A minibinder against a DUF2577 domain-containing protein

A phenylalanine in a short helical turn, flanked by a methionine-bearing strand and glutamine-rich loops, marked the site addressed on this DUF2577 domain-containing protein from Lactobacillaceae. All structures and binding effects here were predicted by computer, and none was measured at the bench.

Target sequence: MAGETMLSWWANRGGHDSEYSDIVFGTVVTEDPLTIQISNQMMLTEAFLNLSESVTDHKVKMKIDGKETTVTVLGALKKGDGVTMIRQDGGQQFYVLEKTGGDEDE

Starting binder, 89 residues: SREARRVLREFLEAYREGRRAGDVFRLIMVVNAYMYEVRERPELAGVKEVVARRGRDVLRLIRGMARSKSEFKRRVYEDFRAYYEEFAQ

Predicted structure:
């Protein structure tokens, strides 16, 4: 009883299968509608994609000298952008985490 | 042409693999990729016709998703239908 449970527990409790989401790289092929190619043979459309805020245009509030300032971050994906994505459980949902390389300001 | 025969073979292989796996979402992703690949390449017009036929087969296969209780499946269907209709014009 304890031996089987311990082996199953040990094999499944490590940071192996339950903590591993697949990291998938892609390239933006079109912007509107958004499409991302993940291999020579597979292309994702918007229904498969969940965008992090960092890959969208969004507003950020900052305090400068005690004054609240609103800044627009131009993070929207452009054709040709490389992206890093996390394939979620089920394999049909892809979270677009960030542009590969992270060079928005450079 | 030699390029057309290669692209066709690769498409049919990928499509067949998705069919054998019973993975309809993989089929959608494969057809999406090849609709894009062949859409603006006149030398691949013969391949485009085959891709259009397989795309129609997929659209029929997934038509039940249009009324699925899953918003995800309804969106997958609508995305594919819209992309296919633009491609097949």

The binder met the target mainly through helices 2 and 4. Helix 2 ran along target Q41 to L44, helix 4 faced target T45 to A47, and both reached the phenylalanine, F48. Every change was made in the binder, and each mutant was compared with the parent sequence, meaning the best design up to that point.

The first mutant was Y36R + V76W. Y36, on helix 2, had rested against target V29 and M43, and V76, on helix 4, against target A47 and F48. It would seem that the pair left predicted affinity far lower. The binder could not be placed reliably. Arginine may have suited the nonpolar patch poorly, or tryptophan may have crowded the space valine filled.

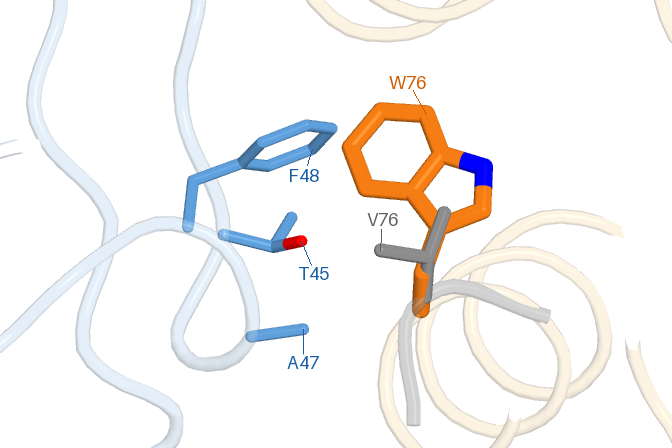
V76W overlaid on the parent pose near target T45, A47 and F48, with the old side chain gray, the new one orange and target residues blue. Throughout, dashed lines are the polar contacts of just the one model drawn; only those that persist from model to model count as bonds in the text.

In A33G + D79W, the helix 2 alanine had touched target Q41 and M42, while the helix 4 aspartate had hydrogen-bonded to target T45 and the backbone of E46 and A47. The computed binding call was much weakened, with no dependable bound arrangement. Glycine tends to loosen helices, and tryptophan cannot accept hydrogen bonds as a carboxylate does, so either could have been responsible.

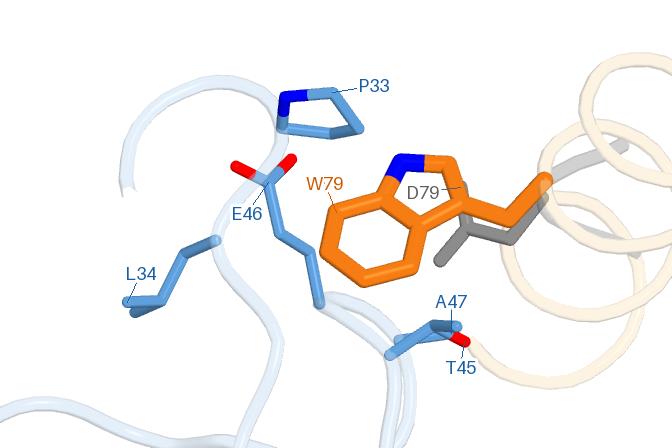
D79W overlaid on the parent pose, with target P33, L34, T45, E46 and A47.

A14N replaced a helix 1 alanine that lay against target Q41. Through this change alone, predicted affinity fell sharply, and the binder's position became uncertain. Asparagine is larger and less suited to helices, and it may have disturbed the close fit around that glutamine.

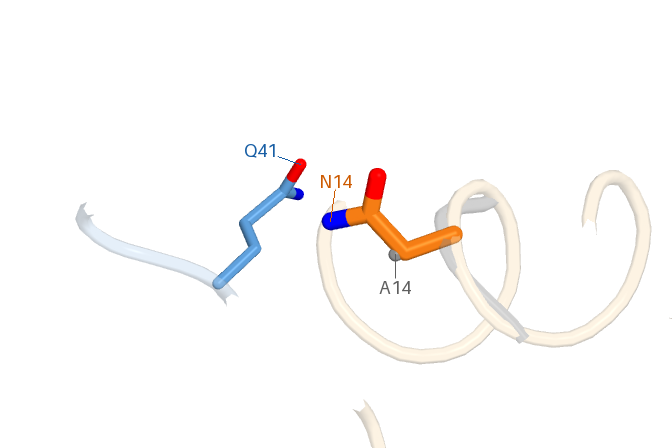
A14N overlaid on the parent pose, beside target Q41.

Y36E + D79E put glutamate in place of both the ring over target V29 and M43 and the aspartate bonded around target T45. The mutant appeared to bind far more weakly in the prediction, which settled on no clear complex. A charge on the nonpolar patch could have been costly, although this mutant alone could not separate the changes.

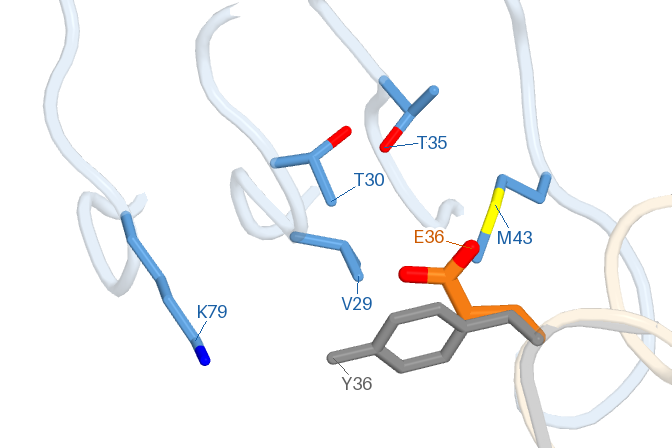
Y36E overlaid on the parent pose, with target V29, T30, T35, M43 and K79.

F72D exchanged a helix 4 ring that sat among target A47, F48, Q92 and Q93. Binding was predicted to be greatly weakened, and no trustworthy pose emerged. Aspartate probably left the target's phenylalanine uncovered while bringing a charge next to it.

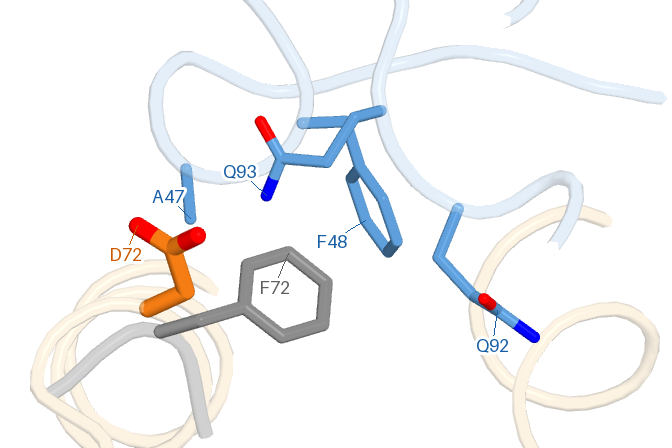
F72D overlaid on the parent pose, among target A47, F48, Q92 and Q93.

I28M + R75H altered a helix 2 isoleucine touching target F48 and a helix 4 arginine lying against target A47. With these changes, modelled affinity dropped steeply and the docking became unreliable. Methionine may have lacked isoleucine's firm, branched shape, or histidine the reach of arginine.

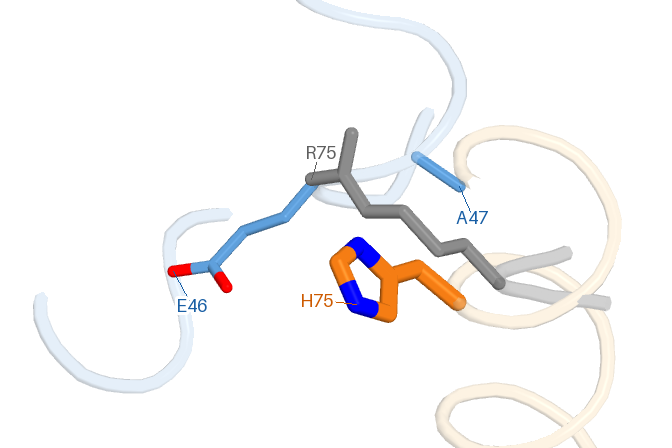
R75H overlaid on the parent pose, near target E46 and A47.

I28L + R75M revisited the same contacts with target F48 and A47. This pair, too, seemed to leave predicted affinity much lower, without a credible pose. Both mutants had lost isoleucine's shape and a positive charge near the acidic target E46, and either loss might explain them.

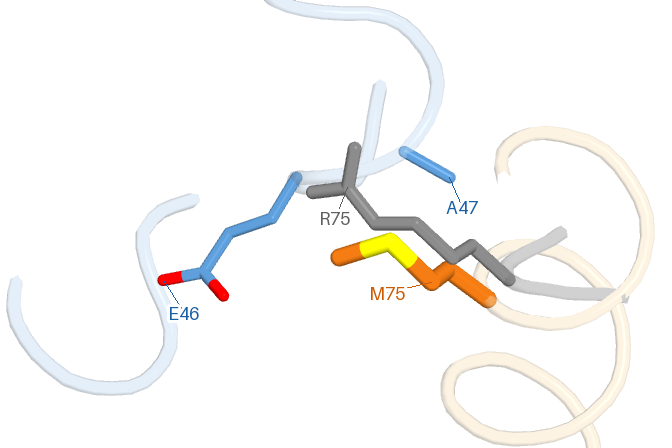
R75M overlaid on the parent pose, near target E46 and A47.

F25H + N32A changed helix 2, where F25 had contacted target F48 and Q92, and N32 had lain against target M43 and hydrogen-bonded to its backbone. The computed verdict was far weaker binding, with the binder's placement unresolved. The likely cost was a more polar ring beside F48, the missing hydrogen bond, or both.

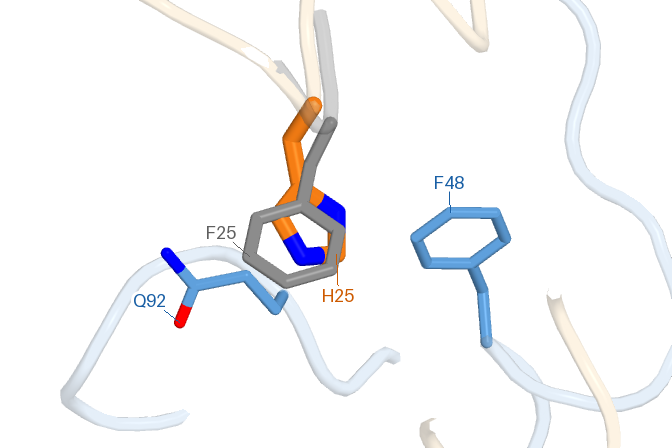
F25H overlaid on the parent pose, with target F48 and Q92.

In M29S + R75Q, the helix 2 methionine had nestled among target M42, L44 and F48 and made a backbone hydrogen bond with M43, while R75 had touched target A47. Predicted affinity fell a long way, and no convincing complex formed. Serine could hardly have filled that hydrophobic hollow, though the loss of arginine may also have counted.

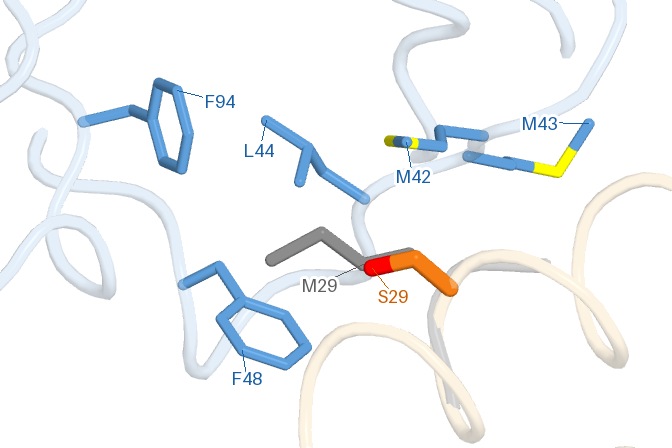
M29S overlaid on the parent pose, with target M42, M43, L44, F48 and F94.

D79E was then made alone, lengthening the side chain that bonded to target T45 and the backbone of E46 and A47. It would seem that this left predicted affinity higher, and the mutant became the parent sequence. E79 kept those hydrogen bonds and now also packed against target E46 and A47. The added reach apparently outweighed both the nearby negative charge of E46 and the loss of contacts from binder N32 to target M43 and binder F72 to target A47. In hindsight, Y36E was the likelier cause of the earlier result with Y36E + D79E.

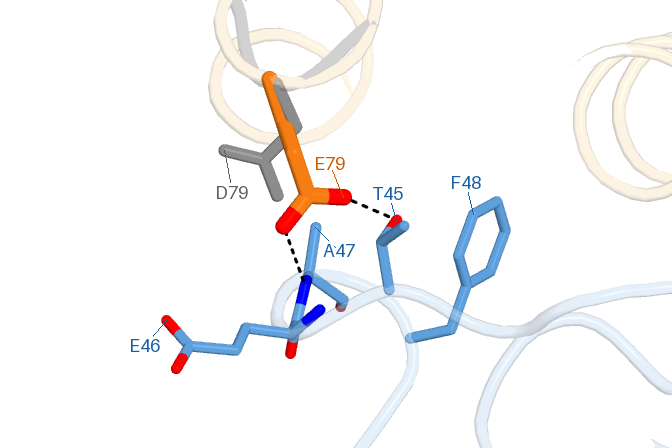
D79E with the old binder overlaid on the new pose, beside target T45, E46, A47 and F48.

Y36L + V47L replaced the tyrosine over target V29 and M43 and a helix 3 valine with no lasting target contact. Relative to the new parent, the binding prediction was greatly weakened. L36 still touched both target residues and L47 stayed off the interface, but binder Y34 lost its hydrogen bond to target Q41. Every mutant lacking Y36 had fared badly, suggesting a need for its broad ring, though each carried another change.

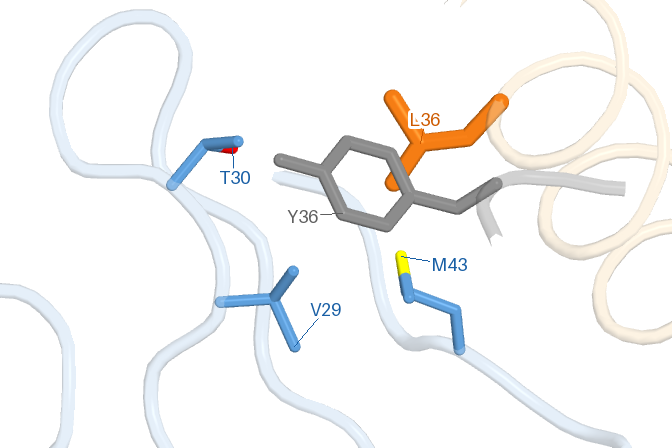
Y36L with target V29, T30 and M43.

V76T modified a valine that, in this parent, rested on target F48. Through this single change, computed affinity fell heavily and the pose became doubtful. Threonine is nearly the same shape as valine, so the probable cause was a hydroxyl where the target's ring favored a methyl.

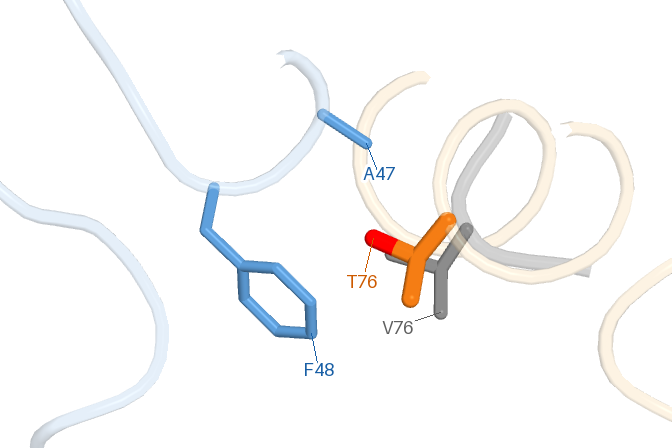
V76T overlaid on the parent pose, near target A47 and F48.

V31L + K73E combined a helix 2 position without steady target contact and a helix 4 lysine that only grazed target N12. The pair appeared to raise predicted affinity and was carried into the parent sequence. Neither new side chain held a contact with the target, but binder N32 regained its packing and backbone hydrogen bond with target M43. The effect was presumably indirect and could not be assigned to either change.

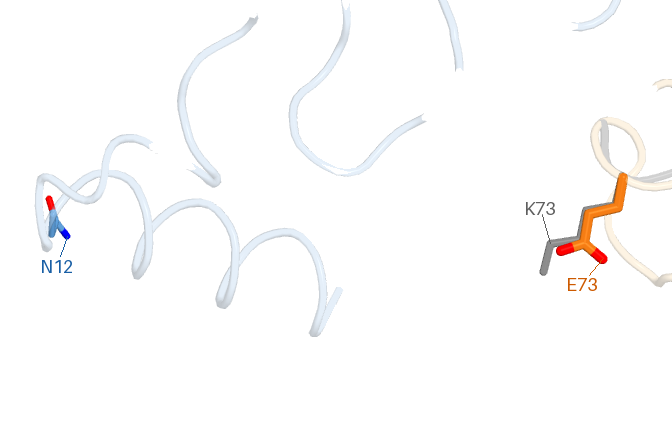
K73E with target N12.

A14N + V76M changed the alanine against target Q41 and the valine against target F48. Binding was computed to be much weaker than for the parent, with no well-defined pose. A14N had been very costly alone in the starting design, so this said little about methionine at position 76.

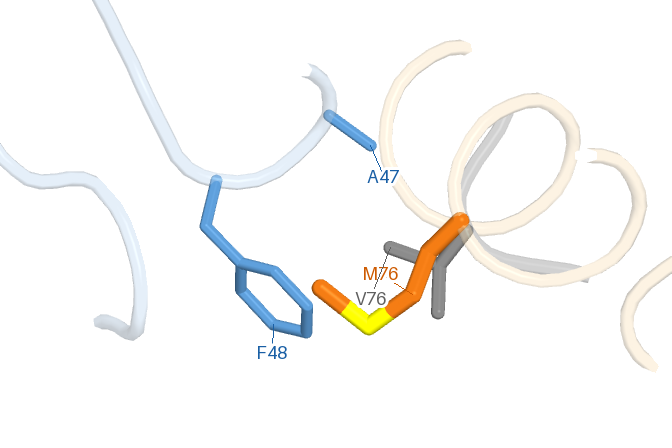
V76M overlaid on the parent pose, near target A47 and F48.

A66G + E79S altered a helix 3 alanine that did not engage the target and the glutamate spanning target T45, E46 and A47. With this pair, predicted affinity declined steeply. G66 remained off the interface, and S79 kept only a hydrogen bond to target T45. Serine was probably too short to reach the backbone of E46 and A47, and glycine may also have weakened helix 3.

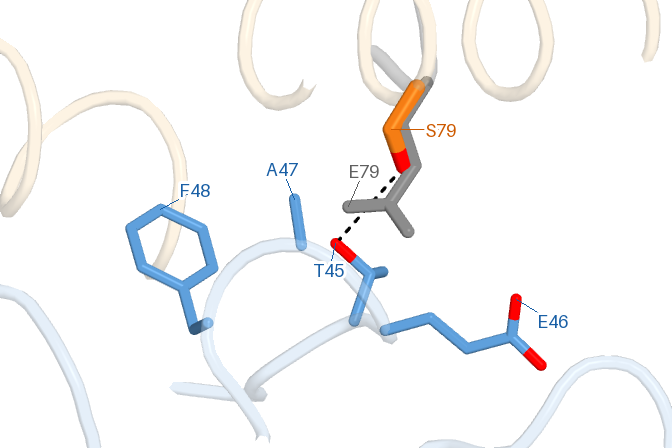
E79S with target T45, E46, A47 and F48.

E37L + Y83R changed positions on helices 2 and 4, respectively, neither of which had steadily touched the target. It would seem that the pair left modelled affinity higher, and both changes were kept. L37 still made no lasting contact, while R83 now lay against target T45. That contact may have helped, as may the removal of a negative charge facing an acidic target, but neither change was tested alone.

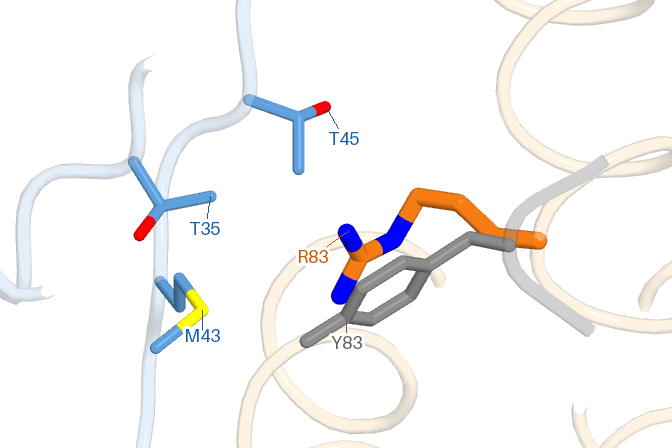
Y83R with target T35, M43 and T45.

That mutant was the best design overall. It carried V31L + E37L + K73E + D79E + Y83R and was predicted to bind far better than the start, with a confidently modelled interface.

Final binder: SREARRVLREFLEAYREGRRAGDVFRLIMVLNAYMYLVRERPELAGVKEVVARRGRDVLRLIRGMARSKSEFERRVYEEFRARYEEFAQ

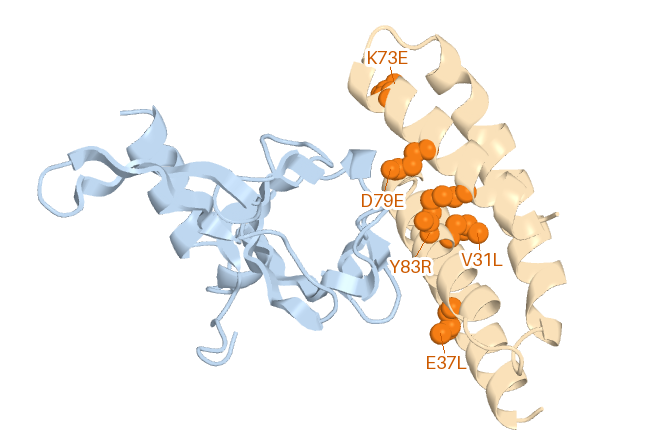
The final complex, with the target pale blue, the binder pale orange and side chains differing from the start as orange spheres.

The predictions favored a close-fitting nonpolar cover for target F48, supplied by binder F25, I28, M29, F72 and V76, with M29 also reaching target M42, L44 and F94. Single changes gave the clearest support to a ring at binder position 72, a hydrophobic side chain at 76 and a small one at 14, beside target Q41. At binder position 79, they favored glutamate, long enough both to pack on target T45 to A47 and to accept backbone hydrogen bonds there.

With less certainty, since the evidence came from paired changes, the predictions favored keeping binder Y36 over target V29 and M43, N32 bonded to the target M43 backbone and R75 against target A47, and adding R83 beside target T45. They argued against polar or charged groups around target F48, and suggested avoiding very short or bulky residues at binder position 79 and glycine within the helices.